Mutational analysis of a nanobody designed against phosphopantetheine adenylyltransferase

The target was phosphopantetheine adenylyltransferase: MTTRVIYPGTFDPITNGHLDLIERAAAMFDHVVVGIAASPSKKPLFDLPERVALTQAITKHLPNVEIVGFSGLLVDFAKESNANILVRGLRAVSDFEYEFQLANMNRRLMPELETVFLTPSEENSFISSTIVKEVALHKGDVSQFVDLRITGALNAKLHTK

The starting nanobody, numbered sequentially along its chain, was: QVQLVESGGGLVQPGGSLRLSCAASRSIAGVVYVGWYRQAPGKERESVASHVTLLPINYADSVKGRFTISRDNAKNTVYLQMNSLKPEDTAVYYCTTYDLSEEEFSWGQGTQVTVSS

Predicted structure:
Amino acid sequence: MTTRVIYPGTFDPITNGHLDLIERAAAMFDHVVVGIAASPSKKPLFDLPERVALTQAITKHLPNVEIVGFSGLLVDFAKESNANILVRGLRAVSDFEYEFQLANMNRRLMPELETVFLTPSEENSFISSTIVKEVALHKGDVSQFVDLRITGALNAKLHTK
Amino acid sequence: QVQLVESGGGLVQPGGSLRLSCAASRSIAGVVYVGWYRQAPGKERESVASHVTLLPINYADSVKGRFTISRDNAKNTVYLQMNSLKPEDTAVYYCTTYDLSEEEFSWGQGTQVTVSS
Repeated sequence: MTTRVIYPGTFDPITNGHLDLIERAAAMFDHVVVGIAASPSKKPLFDLPERVALTQAITKHLPNVEIVGFSGLLVDFAKESNANILVRGLRAVSDFEYEFQLANMNRRLMPELETVFLTPSEENSFISSTIVKEVALHKGDVSQFVDLRITGALNAKLHTK
Repeated sequence: QVQLVESGGGLVQPGGSLRLSCAASRSIAGVVYVGWYRQAPGKERESVASHVTLLPINYADSVKGRFTISRDNAKNTVYLQMNSLKPEDTAVYYCTTYDLSEEEFSWGQGTQVTVSS
């Protein structure tokens, strides 16, 4: 039996924390769909095509990982992807009660959907896109948080005209 | 909402030392990012020192070996020890934190450091 999972998020941009979880999921499951949500209400720094392209570049070394942008309900995306397992990260910064309520809501919308939580390594537990964007905006060094290609993309977006 | 107040700035001669303090209005036990930034007149704000929990401390090349970031959770305070100060270190210094429970950055109002002979 082939297991197919979705790891959803905004990925604005992908961080070493996201990559850690993608790699863990890729080692545990037969096929991983990284679902990049359009998330217009979050006013992402990178548009959806940019986030997909950056994430594809960073994950090329993982042959069982596919990057797909989506809009609309996550459960509808899961159905379209033929996936019954949703992977979420639990980092030290995560709100467990929020994640538990989200998992319950998703199950009510799609009863066959199960949520699996993965934890990153300790050193990646506190990295977030929010920290990365704020530090980069103020010309801080983000090299310990993201891939070099992401550092280049942030500089181009924030500091060149 | 964490309120941050920097102190410990002032006038100092080249080669001198200052210790900046950043007092938080609430517990910093949940703070996972601390940073010190500075802005000289007519220049953009730049990172001086930063620390994400469990990662190595990051220092700007211009301050490595002279500045040390630290924190004391019992006192709800973040510190920047500045040694061997140079005129180029003259700036307003800002403290920033990112707290897990607030999911936002907090910034202080800044403290002036002036290094002049």

Nothing was measured in the laboratory, and every structure and outcome was a computational prediction.

(1) Provided valine 52 to leucine and glutamate 103 to aspartate were present, the binder's hold on the target was predicted to tighten greatly. In CDR2, Val52 had rested against target loop residues Phe126 and Phe145, and the longer leucine also reached Ile127, probably filling this hydrophobic patch better. In CDR3, Glu103 had lacked a stable partner, whereas Asp103 hydrogen-bonded to target Thr130. Either mutation could have supplied the gain, and this mutant became the parent sequence.

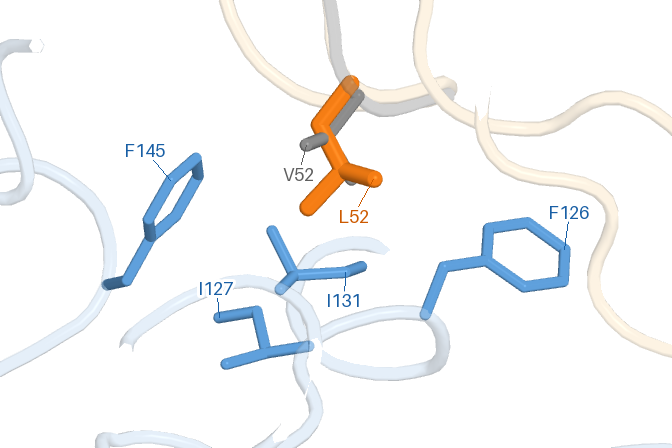
Valine 52 to leucine, with the old side chain gray, the new one orange, and target Phe126, Ile127, Ile131 and Phe145 blue. The close-ups each come from a single predicted structure, whose polar contacts are dashed; the discussion ignores those that don't recur across predictions.

(2) For valine 32 to asparagine, leucine 52 to phenylalanine and phenylalanine 105 to serine, predicted binding was much lower. In the parent sequence, Val32 of CDR1 had joined Leu52 against target Phe126, while Phe105 of CDR3 covered target Ile131 and Glu134. The mutant docked differently, with Phe52 and Ser105 against the target's Tyr98 and Asn32 grazing its Lys42. Two polar replacements and a bulkier residue 52 may have spoiled the original hydrophobic fit.

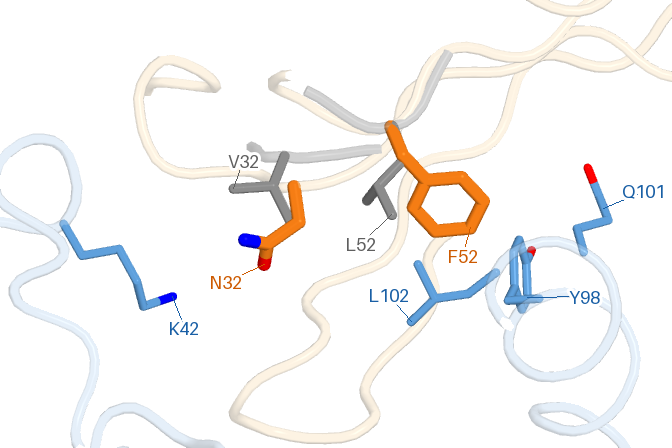
Leucine 52 to phenylalanine and valine 32 to asparagine near target Lys42, Tyr98, Gln101 and Leu102, with the old binder laid onto the new pose.

(3) The mutant carrying leucine 55 to phenylalanine, leucine 100 to proline and phenylalanine 105 to leucine was predicted to bind far less strongly than the parent sequence. Residue 55 in CDR2 kept target Glu123 and Gln144 but lost Ile127 and Phe145. In CDR3, residue 100 left target Phe126 and residue 105 left target Ile131. The combined loss of hydrophobic contact plausibly explained the decline.

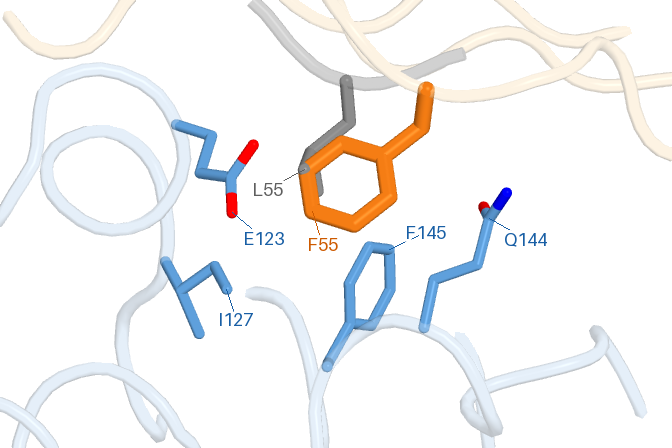
Leucine 55 to phenylalanine beside target Glu123, Ile127, Gln144 and Phe145.

(4) With tyrosine 33 to threonine, leucine 54 to valine and tyrosine 98 to phenylalanine, one in each CDR, the binder's hold was expected to loosen sharply. Tyr33 had touched target Val135, Leu54 had met target Glu122, Glu123 and Phe126, and Tyr98 had lain on target Thr130 and Ile131. The mutant could not be placed reliably, so no new contacts could explain the loss.

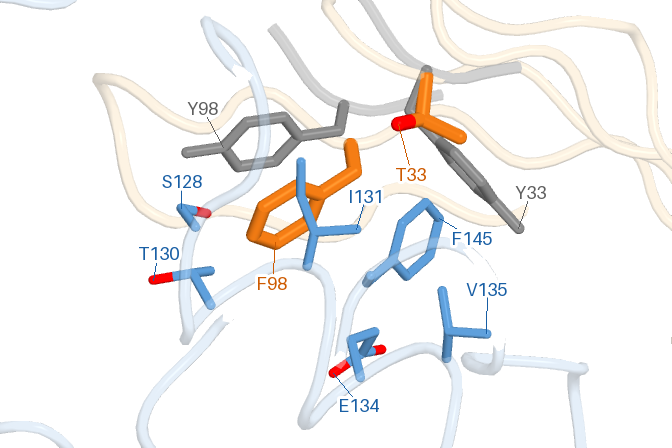
Tyrosine 98 to phenylalanine and tyrosine 33 to threonine, laid onto the earlier pose near target Thr130, Ile131 and Val135.

(5) For leucine 55 to phenylalanine and leucine 100 to isoleucine, computed binding was lower. Phe55 kept the leucine's partners, and Ile100 added target Arg91 to Phe126. However, binder Pro56 and Asn58 lost their hydrogen bonds to target Gln144 and Asp141, and Leu52 lost target Ile127. The larger ring may have displaced its CDR2 neighbours, although its effect was not isolated.

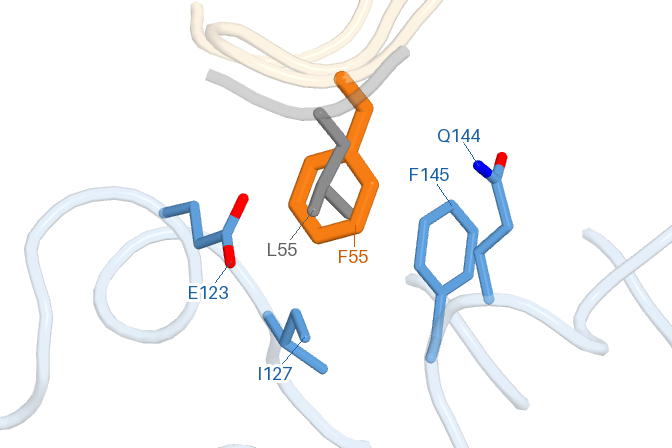
Leucine 55 to phenylalanine among target Glu123, Ile127, Gln144 and Phe145.

(6) Binding was assessed for leucine 52 to tyrosine, asparagine 58 to valine and tyrosine 98 to proline; the mutant was predicted to bind far less strongly than the parent sequence. No dependable pose emerged. Valine could not reproduce the side-chain hydrogen bonding of Asn58, the partner of target Asp141, and proline removed the aromatic ring lying on target Thr130 and Ile131. Tyr52 may also have crowded the patch around target Phe126.

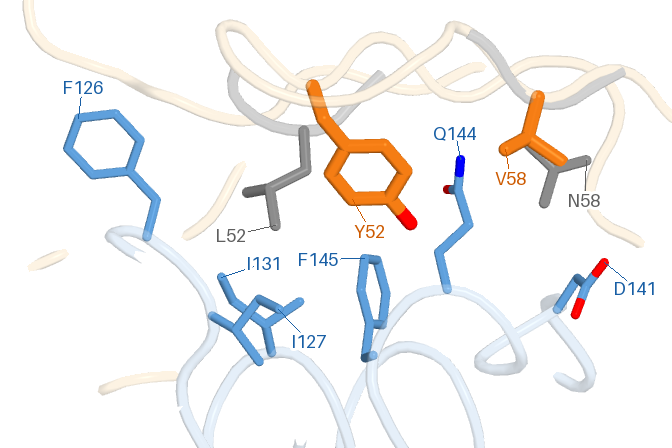
Leucine 52 to tyrosine and asparagine 58 to valine, laid onto the earlier pose near target Phe126, Asp141 and Phe145.

(7) Provided threonine 53 to phenylalanine and aspartate 103 to threonine were present, the modelled hold loosened. In CDR2, Phe53 touched target Phe126 as threonine had, gaining no partner for its added bulk. Thr103 only brushed target Thr130, so losing the aspartate's hydrogen bond may have contributed.

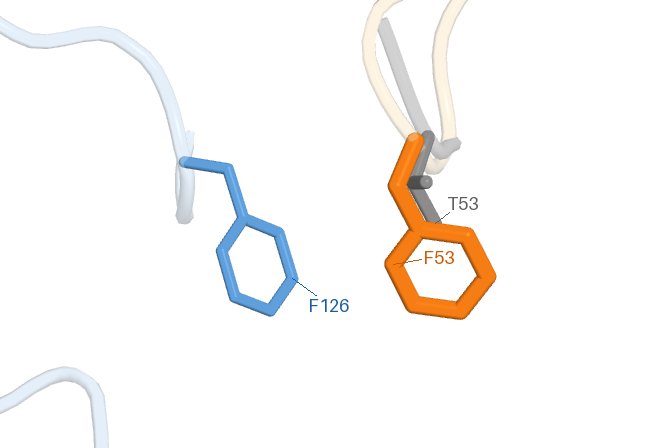
Threonine 53 to phenylalanine beside target Phe126.

(8) For leucine 52 to isoleucine and leucine 54 to tyrosine, predicted binding was lower. Ile52 retained target Phe126, Ile127 and Phe145, while Tyr54 kept target Glu122 and Phe126 but lost Glu123. So small a change in contacts did not clearly explain the result.

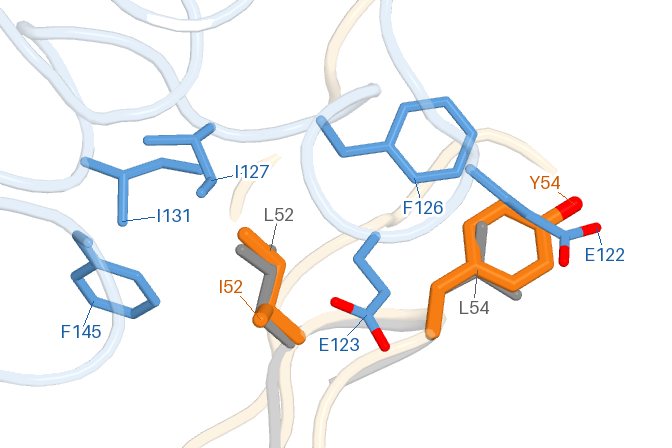
Leucine 52 to isoleucine and leucine 54 to tyrosine near target Glu122, Glu123, Phe126 and Ile127.

(9) The mutant with leucine 55 to methionine, leucine 100 to alanine and phenylalanine 105 to tyrosine was expected to bind much less strongly than the parent sequence. The original residues had all met hydrophobic target side chains: Ile127 and Phe145 for residue 55, Phe126 for residue 100, and Ile131 for residue 105. That packing may have been disturbed, but the mutant's placement was too uncertain to tell.

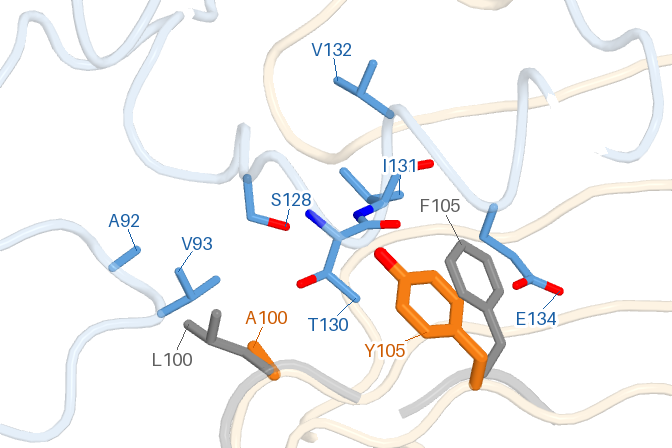
Phenylalanine 105 to tyrosine and leucine 100 to alanine near target Val93, Thr130, Ile131 and Glu134.

(10) With glutamate 104 to methionine and phenylalanine 105 to leucine in CDR3, the binder's hold was predicted to tighten. Glu104 had made no lasting contact, whereas Met104 lay against Glu134 on the target helix. Leu105 gave up target Ile131 but reached His138 and formed a backbone hydrogen bond to Glu134. These contacts, and the removal of a negative charge near that glutamate, apparently outweighed the hydrogen bonds lost by binder Asp103 and Trp107. This mutant became the parent sequence.

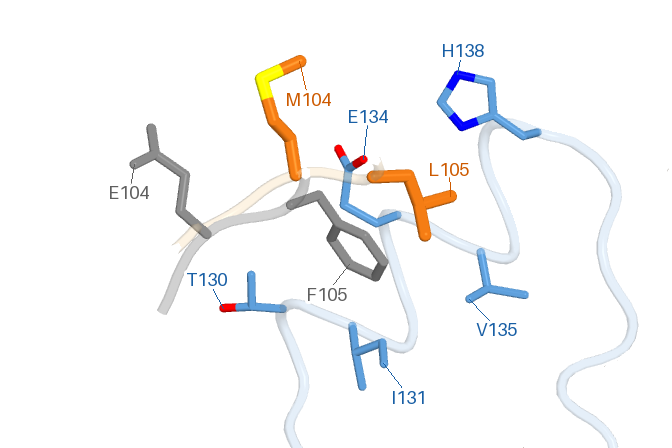
Phenylalanine 105 to leucine and glutamate 104 to methionine beside target Ile131, Glu134 and His138.

(11) For leucine 54 to methionine, asparagine 58 to arginine and tyrosine 98 to phenylalanine, computed binding was higher. In CDR2, Arg58 replaced a hydrogen bond to target Asp141 with a salt bridge and also leaned on target Gln144. Met54 kept target Glu122 and Phe126, and Phe98 kept target Thr130 and Ile131. The new charge pair was a plausible cause, though it was not tested alone. All three mutations entered the parent sequence.

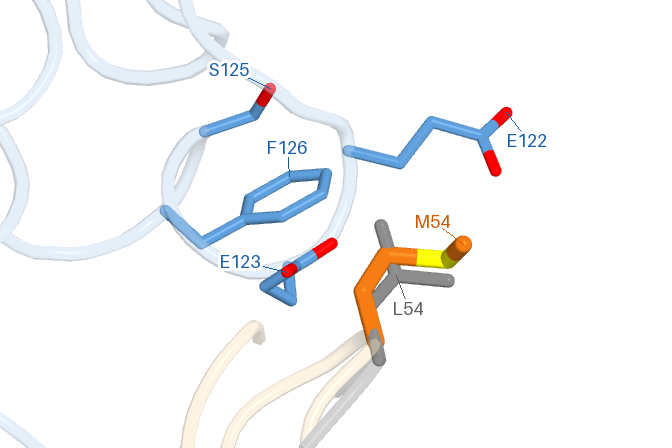
Leucine 54 to methionine beside target Glu122, Glu123, Ser125 and Phe126.

(12) The mutant carrying phenylalanine 98 to tyrosine and leucine 105 to lysine was predicted to bind far less strongly than the parent sequence. It had no reliable pose. Because earlier parent sequences had accommodated Tyr98, suspicion fell on Lys105, whose charge may have suited the leucine's packing site against target Glu134 and His138 poorly, despite the nearby acid.

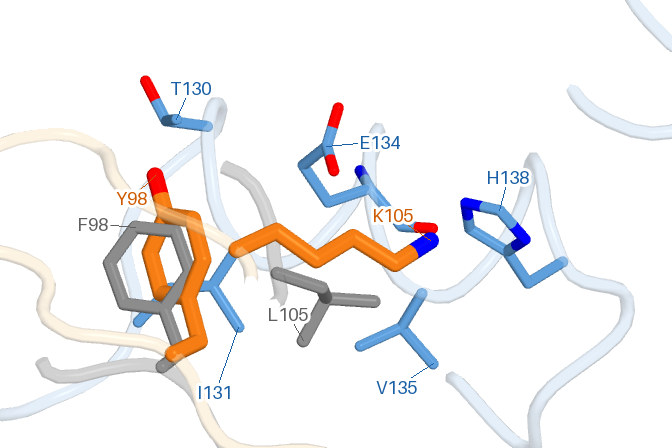
Leucine 105 to lysine and phenylalanine 98 to tyrosine, laid onto the earlier pose near target Ile131, Glu134 and His138.

(13) Provided valine 31 to alanine, leucine 52 to valine and methionine 54 to leucine were present, the modelled hold loosened greatly. Residue 31 in CDR1 had no stable partner in either form, and Leu54 added target Glu123. Leu52 had by now reached target Phe126, Ile127, Ile131 and Phe145, but valine kept only Phe145, and binder Leu55 lost target Ile127 and Phe145. As in the first mutant, valine appeared too short for this patch.

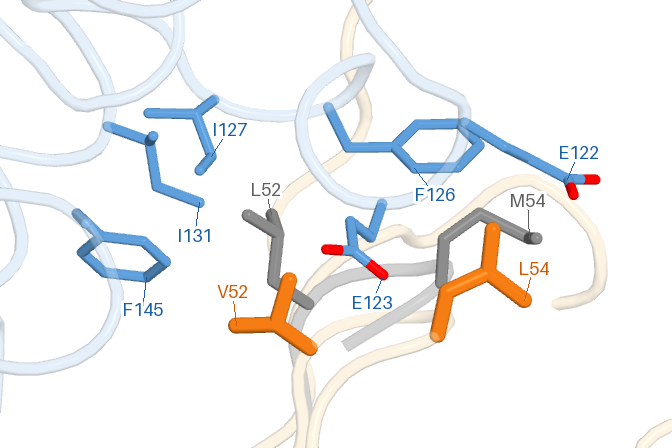
Methionine 54 to leucine and leucine 52 to valine near target Glu122, Phe126, Ile127 and Phe145.

(14) For tyrosine 33 to histidine, leucine 52 to methionine and threonine 53 to valine, predicted binding was much lower. Tyr33 had contacted target Val135, while Leu52 and Thr53 shared target Phe126. No trustworthy complex was obtained, leaving the cause unresolved.

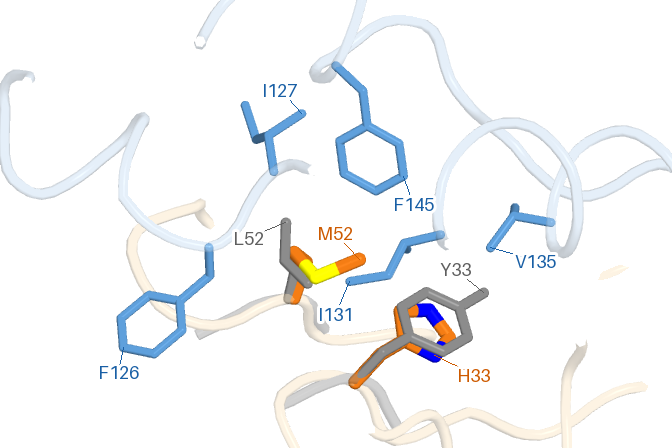
Leucine 52 to methionine and tyrosine 33 to histidine, laid onto the earlier pose near target Phe126, Val135 and Phe145.

(15) Binding was assessed for leucine 52 to tyrosine, threonine 53 to leucine and proline 56 to tyrosine; the mutant was expected to bind far less strongly than the parent sequence. Its position on the target was undetermined. Larger side chains may have crowded target Phe126, and replacing the rigid Pro56, whose backbone had hydrogen-bonded to target Gln144, may have reshaped CDR2.

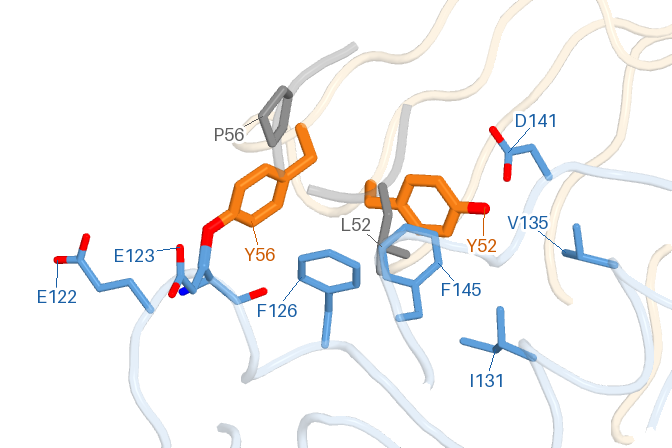
Leucine 52 to tyrosine and proline 56 to tyrosine near target Phe126, Asp141 and Phe145.

The best design was mutant 11, which also carried the mutations of mutants 1 and 10. Its interface was confidently modelled, and it was predicted to bind far better than the starting nanobody.

Its sequence was: QVQLVESGGGLVQPGGSLRLSCAASRSIAGVVYVGWYRQAPGKERESVASHLTMLPIRYADSVKGRFTISRDNAKNTVYLQMNSLKPEDTAVYYCTTFDLSEDMLSWGQGTQVTVSS

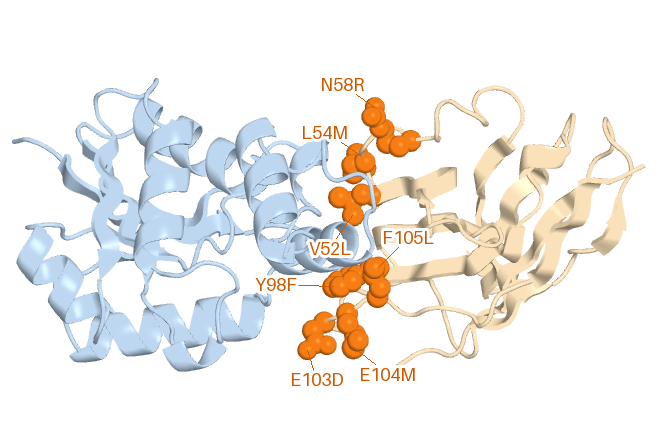
The final complex, with the target pale blue, the binder pale orange and the side chains that differ from the start as orange spheres.

Overall, the predictions favored a binder that covered the target's hydrophobic patch of Phe126, Ile127, Ile131 and Phe145 with medium-sized nonpolar side chains in CDR2: leucine at 52 and 55, and methionine at 54. At the patch's edge, they favored Pro56 beside target Gln144 and a positive Arg58 opposite target Asp141, while framework Glu44 paired with target Lys139. Along the target helix from Thr130 to His138, they favored aromatic binder residues at 33 and 98, with uncharged methionine and leucine at 104 and 105.

The predictions disfavored mutants that replaced Leu52 or Leu55, introduced aromatic rings at binder positions 52 to 56, altered Tyr33 or Leu100, or put a polar or charged residue at 105. Because every mutant combined several mutations, these preferences at individual positions remained inferences.